# Changing a minibinder against a Nitrosomonas NUDIX protein

The target is a NUDIX domain-containing protein from Nitrosomonas.

Target sequence: MAEHRATPGFSTALMPLVRWIMPSAYVLVRCFYAWLQPSRTMAMVAVWHKKRILLVSHSYKDGYSLPGGVMQRHETPEYGAVRELFEETGIKIEPATLRLADVSTRTSRYGKRTTYLFEVRLGDAPQIRVNGWEITTGSLIDARKACVLCQSADLCCYIEKSLAREKKGQVLRYNNQ

Starting binder: MSEAWRRLRELADRVAEILESAGEGDEEAKEELREIKVQARDLAIELFDNADEDDAEEVFRVAAKLNRRILYRL

A model of the two together, with the target as the first chain:
Amino acid sequence: MAEHRATPGFSTALMPLVRWIMPSAYVLVRCFYAWLQPSRTMAMVAVWHKKRILLVSHSYKDGYSLPGGVMQRHETPEYGAVRELFEETGIKIEPATLRLADVSTRTSRYGKRTTYLFEVRLGDAPQIRVNGWEITTGSLIDARKACVLCQSADLCCYIEKSLAREKKGQVLRYNNQ
Amino acid sequence: MSEAWRRLRELADRVAEILESAGEGDEEAKEELREIKVQARDLAIELFDNADEDDAEEVFRVAAKLNRRILYRL
Repeated sequence: MAEHRATPGFSTALMPLVRWIMPSAYVLVRCFYAWLQPSRTMAMVAVWHKKRILLVSHSYKDGYSLPGGVMQRHETPEYGAVRELFEETGIKIEPATLRLADVSTRTSRYGKRTTYLFEVRLGDAPQIRVNGWEITTGSLIDARKACVLCQSADLCCYIEKSLAREKKGQVLRYNNQ
Repeated sequence: MSEAWRRLRELADRVAEILESAGEGDEEAKEELREIKVQARDLAIELFDNADEDDAEEVFRVAAKLNRRILYRL
């Protein structure tokens, strides 16, 4: 008497084990980050031309933001800002021409993020060349429109303050003449 | 363009009502705020494209405040 049995593929037998392990691995990673609380430093650049500001859009998320990213090790904030700007938009700026506009820190249970916000004003409209697959759009946008396009309250606030400073400068010139 | 301006002001009033009455953890209110944010953005851009300079400043004042208030709640 012979009994024939077909054994299913080994990949199918592993599915229950993977399902059990995945939640545990997720918990361990989450606990590690909560315990470690890593610090990250970001550098971003507000590129101005007249009353327009350069915004970029990413293929993997909605909305517009400033060019920028996480600083590399041993990188000054100014150099990191220029590097990210070039990588995302093709625009070359000397680090020495940047002005530091703001430094902010956000803390969460998963860590601490410090963001350096630089600005530069260009006399000529820059030539913009995005990489096409990570950054889908890059353009100079009227700053008032930019306030309604942005996905960050901090960016909105920066733009509003920048516009208010220009308005004060115009009023002071009028009153002095 | 009067219609877009009236609609934008109605959205601003609705946001103020939501922020006054809904709790911070109200997910249904947050969903409505996300919808309003998109509508207000589109209305504001339409108004900017058709406005003279004085009207553009007023549109900016209303729309920027509205967007910022929504973002702080979300």

All structures and binding effects here are computed, so however believable they seem, none has been measured.

## Candidate 1

Say we change the binder's R to G at position 68, L to F at position 71 and Y to I at position 72. Gain, loss, or no real change in predicted binding?

Result: A large loss. In the starting design, these helix 3 residues grip the target: R68 forms a salt bridge with E160, L71 rests against Q151, S152 and A153, and Y72 touches A153. The candidate has no reliable placement. Glycine removes a charge and tends to loosen helices, but any of the changes could be responsible.

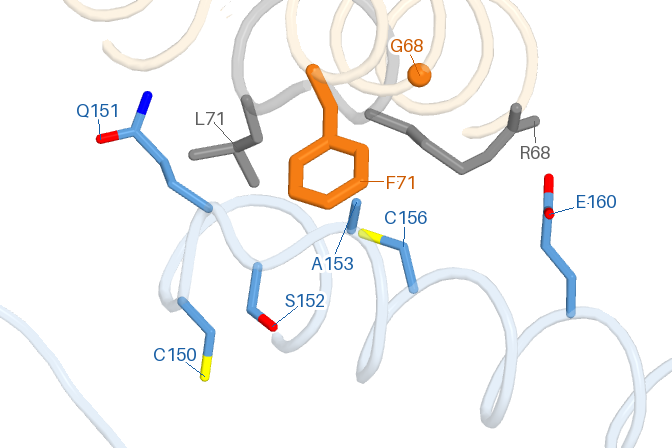
L to F at position 71 and R to G at position 68 near target Q151, A153 and E160, with old side chains gray, new ones orange and target residues blue. Each close-up shows one of several predicted models, with close polar atoms joined by dashes; the text counts only contacts that most of the models share.

## Candidate 2

Does L to E at position 71 sacrifice predicted binding strength?

Result: No, strength is roughly preserved. Glutamate gives up target Q151, keeps S152 and A153, and hydrogen-bonds to A153's backbone. Binder K37 picks up Q151, while binder R41, N67 and Y72 lose contacts. The gains and losses seem to cancel, and the starting design remains the running best.

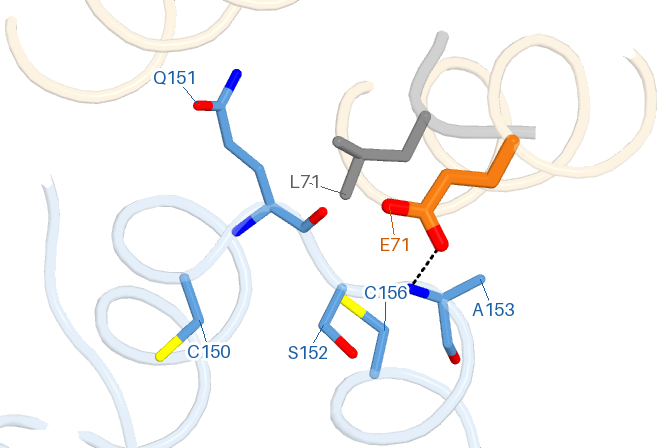
L to E at position 71 beside target Q151, S152 and A153.

## Candidate 3

Is R to N at position 41, with F to Y at position 60 and A to K at position 64, an upgrade?

Result: No, a predicted sidegrade, and it is not kept. On helix 2, N41 touches target L149 as arginine did. On helix 3, Y60 holds target R144, C147 and L163 but releases E160, with which K64 forms a salt bridge. Even with further contacts from helix 2, the new charge pair brings no net benefit.

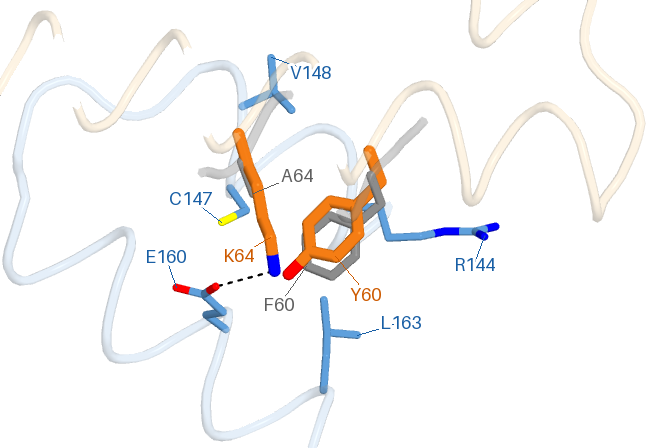
F to Y at position 60 and A to K at position 64 near target R144, C147, E160 and L163.

## Candidate 4

How would you rate N to Y at position 67 as a change to binding?

Result: Neutral, by prediction. On helix 3, asparagine hydrogen-bonds to the backbone of target C147. Tyrosine bonds to V148's backbone instead and leans on that residue. This looks like an even trade, so N67 stays.

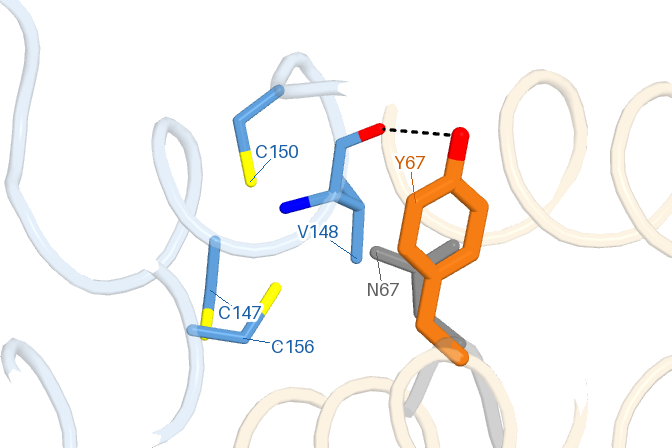
N to Y at position 67 beside target C147 and V148.

## Candidate 5

What's the binding verdict on K to R at position 37, A to Y at position 44, I to F at position 45 and N to H at position 67?

Result: Favorable, with stronger predicted binding. On helix 2, A44 and I45 only graze the target. Now Y44 lies against target R144 and V148, hydrogen-bonding to R144's backbone, and F45 covers K145, V148 and L149. H67 touches V148 and moves the backbone hydrogen bond from C147 to C150. Binder R37 stays peripheral, and R41 slips from target L149.

Larger rings plausibly bury the exposed valine and leucine better, though no change can be credited alone. All four enter the running best.

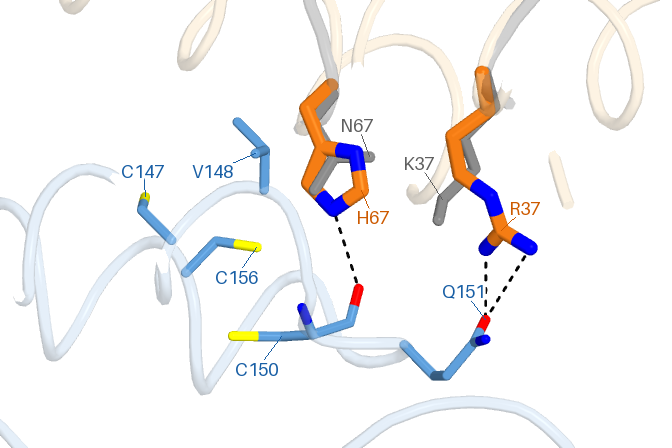
N to H at position 67 and K to R at position 37 near target V148, C150 and Q151.

## Candidate 6

Would a candidate with R to L at position 41, R to D at position 68 and Y to E at position 72 bind more weakly than the running best, or more strongly?

Result: Far more weakly, the prediction says. No convincing complex emerges. R41 was marginal and Y72 touched target A153, while R68 lay against target C156 and paired with E160. Aspartate there would turn attraction into repulsion, a likely contributor.

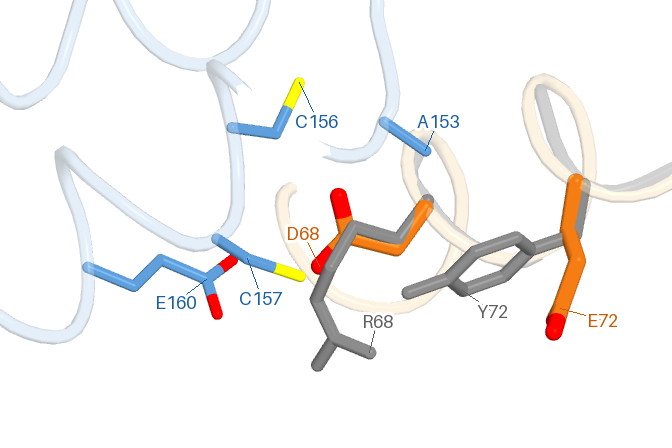
R to D at position 68 and Y to E at position 72, overlaid on the earlier pose near target A153, C156 and E160.

## Candidate 7

Say we put Y to L at position 44 into the binder. Gain, loss, or no real change?

Result: A large predicted loss. Leucine still reaches target V148 but loses both the packing against R144 and the hydrogen bond to its backbone. Binder E57's salt bridge to R144 also goes. Since this change comes alone, it suggests that tyrosine's reach and hydroxyl supply something a simple hydrophobic side chain cannot. Y44 stays.

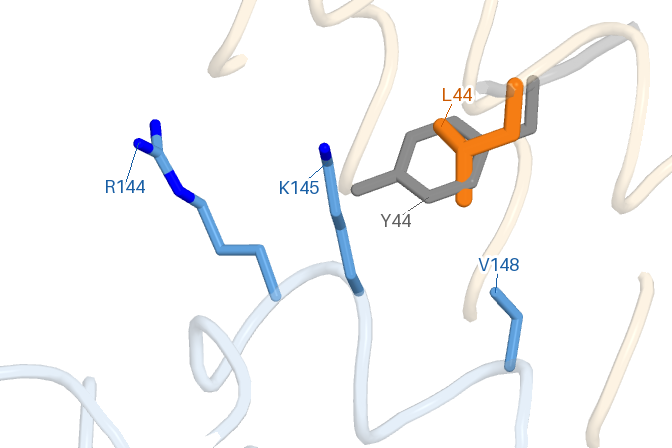
Y to L at position 44 beside target R144 and V148.

## Candidate 8

Does F to L at position 48 sacrifice binding strength?

Result: No, predicted strength improves, and L48 joins the running best. Both side chains sit on helix 2 against target R144 and K145. Elsewhere, binder H67 gains target C156, and E57 again loses R144, so that salt bridge seems dispensable. Leucine may fit more easily beside the new rings at 44 and 45, but the contacts give no clear explanation.

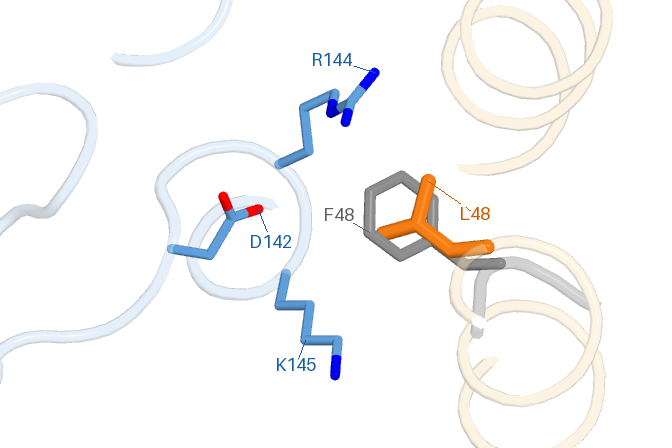
F to L at position 48 beside target R144 and K145.

## Candidate 9

Is H to Y at position 67 an upgrade?

Result: No, a predicted downgrade. Tyrosine keeps target V148 but loses C156 and the hydrogen bond to C150's backbone. Binder R37 also loses a hydrogen bond to target Q151. Tyrosine could match asparagine earlier, but the compact histidine ring seems better placed to pack and bond at once, and it stays.

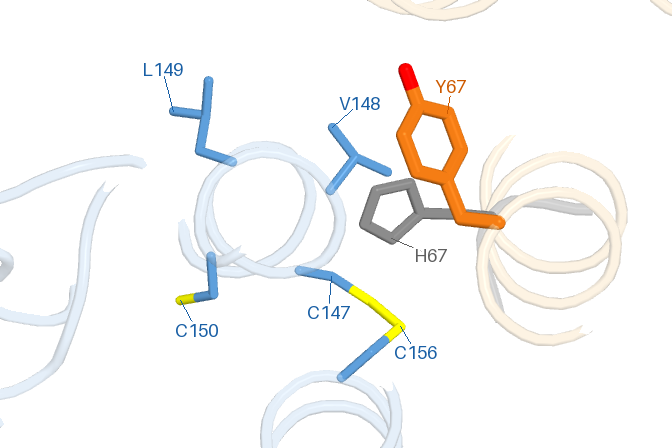
H to Y at position 67 near target V148, C150 and C156.

## Candidate 10

How would you rate R to L at position 41, Y to E at position 44 and A to G at position 64?

Result: Very harmful to predicted binding. The candidate finds no dependable pose. R41 contributed little and A64 touched target E160. Losing Y44's ring from target R144 and V148 is the leading suspect, given candidate 7, though glycine may also weaken helix 3.

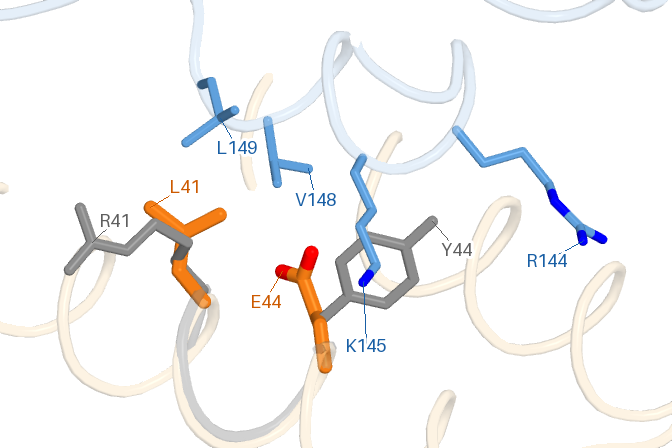
R to L at position 41 and Y to E at position 44, overlaid on the earlier pose near target R144, V148 and L149.

## Candidate 11

What's the binding verdict on F to H at position 45, A to L at position 56 and F to L at position 60?

Result: Unfavorable, with much weaker predicted binding and no clear docking position. Histidine puts a more polar ring where F45 covered target V148 and L149. On helix 3, leucine adds bulk where A56 skimmed target R144, and trims F60, which spanned R144, C147, E160 and L163. These effects cannot be separated here.

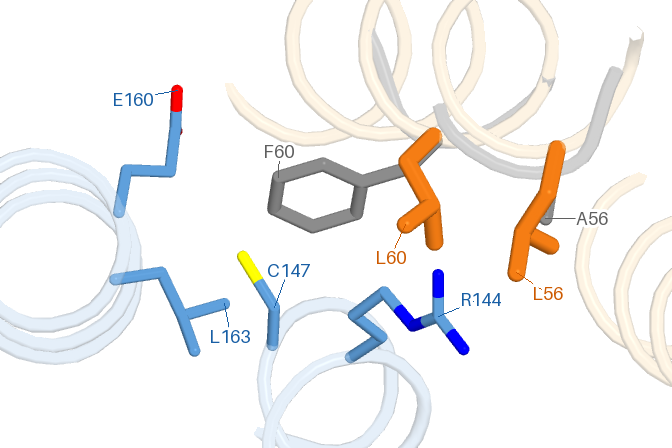
F to L at position 60 and A to L at position 56, overlaid on the earlier pose near target R144, C147 and L163.

## Candidate 12

Would A to V at position 29 make binding weaker or stronger?

Result: Probably neither; the predictions are roughly equal. This helix 2 position makes no lasting target contact with either side chain, which fits the indifference. A29 stays.

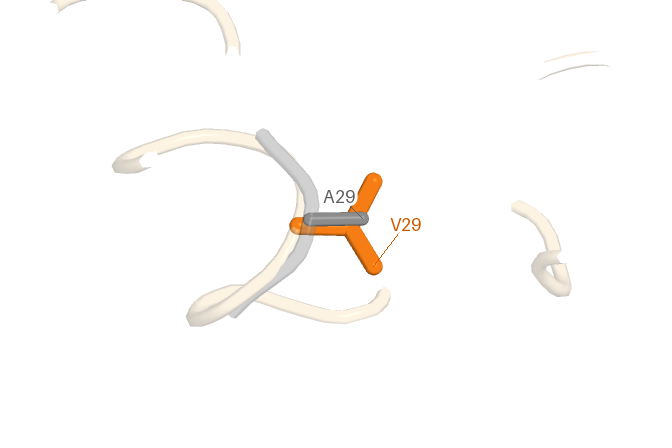
A to V at position 29, with no target residue near enough to show.

## Candidate 13

Say we introduce A to T at position 64, L to R at position 71 and Y to R at position 72. Gain, loss, or no real change?

Result: A large predicted loss, with the binder's placement left uncertain. A64 touched target E160, while L71 and Y72 covered the stretch from Q151 to A153. Position 71 tolerated glutamate, so charge alone is an incomplete explanation. Adjacent arginines may suit this uncharged patch poorly, or threonine may strain the helix.

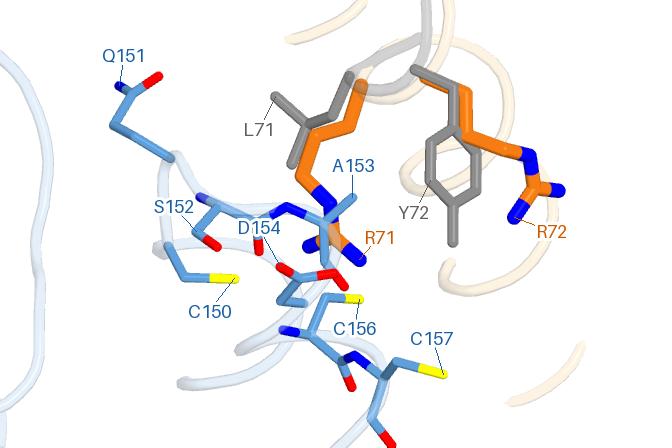
L to R at position 71 and Y to R at position 72, overlaid on the earlier pose near target Q151, S152 and A153.

## Candidate 14

Do L to M at position 48, D to E at position 49, A to E at position 56 and H to Y at position 67 sacrifice binding strength?

Result: Yes, predicted strength falls sharply, and no trustworthy pose remains. Tyrosine at 67 already hurt alone. The other changes may compound that around target R144 and K145, where L48 packed, A56 brushed R144 and helix 2's D49 formed a salt bridge with K145.

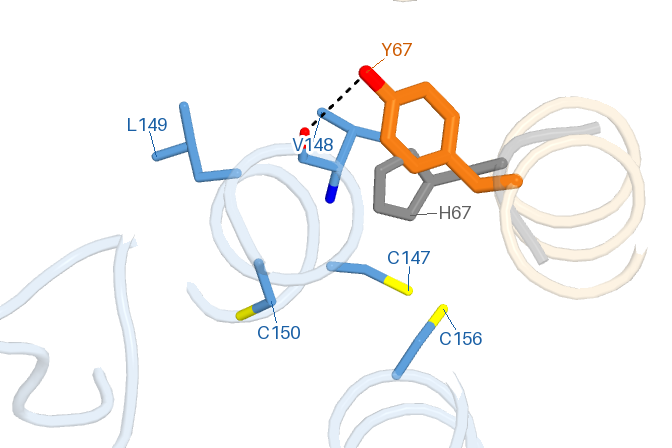
H to Y at position 67 near target V148, C150 and C156.

## Candidate 15

Is E to Y at position 53, with E to K at position 57, A to D at position 63 and L to Q at position 71, an upgrade?

Result: No, a steep predicted downgrade, with no settled binding mode. All four lie on helix 3. E53 paired with target R144 and E57 with K167, which lysine could repel. Aspartate puts a charge near hydrophobic target V148, which A63 grazed, and glutamine alters the packing against Q151 to A153. No single cause stands out.

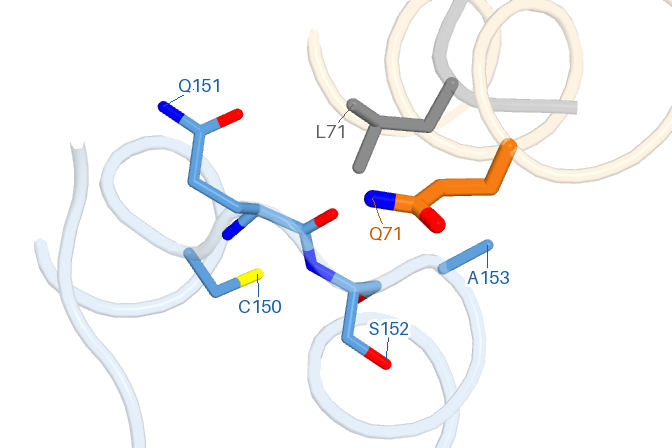
L to Q at position 71, overlaid on the earlier pose near target Q151, S152 and A153.

## Candidate 16

How would you rate R to Y at position 41, L to Y at position 48 and F to D at position 60?

Result: Severely harmful to predicted binding, leaving the interface unresolved. Aspartate replaces F60's broad packing with a negative charge near target E160. Tyrosine restores bulk at 48, where leucine outdid phenylalanine, and adds a ring at 41, on the edge of target V148 and L149. Any of these could contribute.

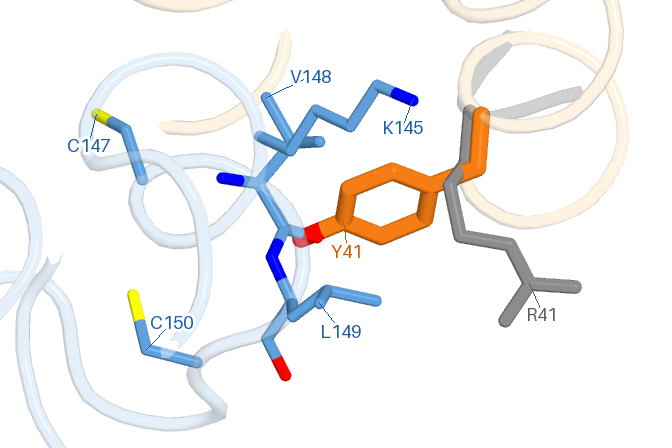
R to Y at position 41, overlaid on the earlier pose near target V148 and L149.

## Candidate 17

What's the binding verdict on L to A at position 19, F to L at position 60 and V to F at position 62?

Result: Favorable, with stronger predicted binding, and all three are kept. Positions 19, on helix 1, and 62, on helix 3, have no stable target contact before or after. L60 holds target R144 and E160 but releases C147 and L163. Binder H67 adds a hydrogen bond to target V148's backbone, while binder R37, E53 and A64 lose contacts.

The contacts do not explain the gain, which might come from repacking within the binder. Leucine at 60 is evidently tolerable, so candidate 11's trouble probably involved its other changes.

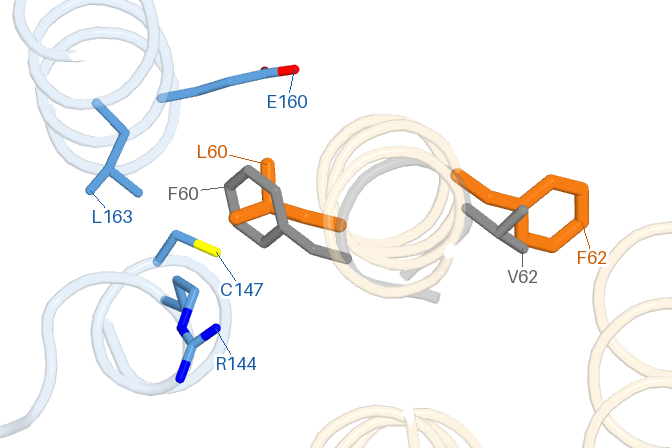
F to L at position 60 and V to F at position 62 near target R144, C147, E160 and L163.

## What the predictions favor

Candidate 17 is the best design overall, carrying the changes from candidates 5, 8 and 17. Its interface is confidently modelled, and it is predicted to bind far better than the starting design.

Final binder: MSEAWRRLRELADRVAEIAESAGEGDEEAKEELREIRVQARDLYFELLDNADEDDAEEVLRFAAKLHRRILYRL

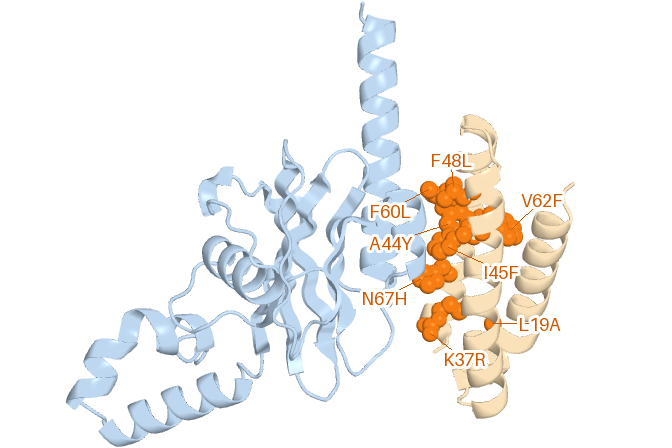
The final complex, with the target pale blue, the binder pale orange and side chains that differ from the start as orange spheres.

On binder helix 2, the predictions favor covering target R144, K145, V148 and L149 with tyrosine at 44, a hydrophobic ring at 45 and leucine rather than phenylalanine at 48. On helix 3, they favor histidine at 67, bonding to the backbone of target V148 and C150, and a hydrophobic residue at 60. Binder L71 and Y72 cover the area around target A153, although glutamate at 71 was tolerated in the starting design.

Complementary charges complete the modelled interface: binder D49 with target K145, E57 with K167, and R68 with E160. The clearest changes to avoid, each tested alone, are leucine for Y44 and tyrosine for H67. With less certainty, since these came in groups, the predictions also disfavor reversing the charges at 57 or 68, acidic residues at 44 or 60, and glycine within helix 3.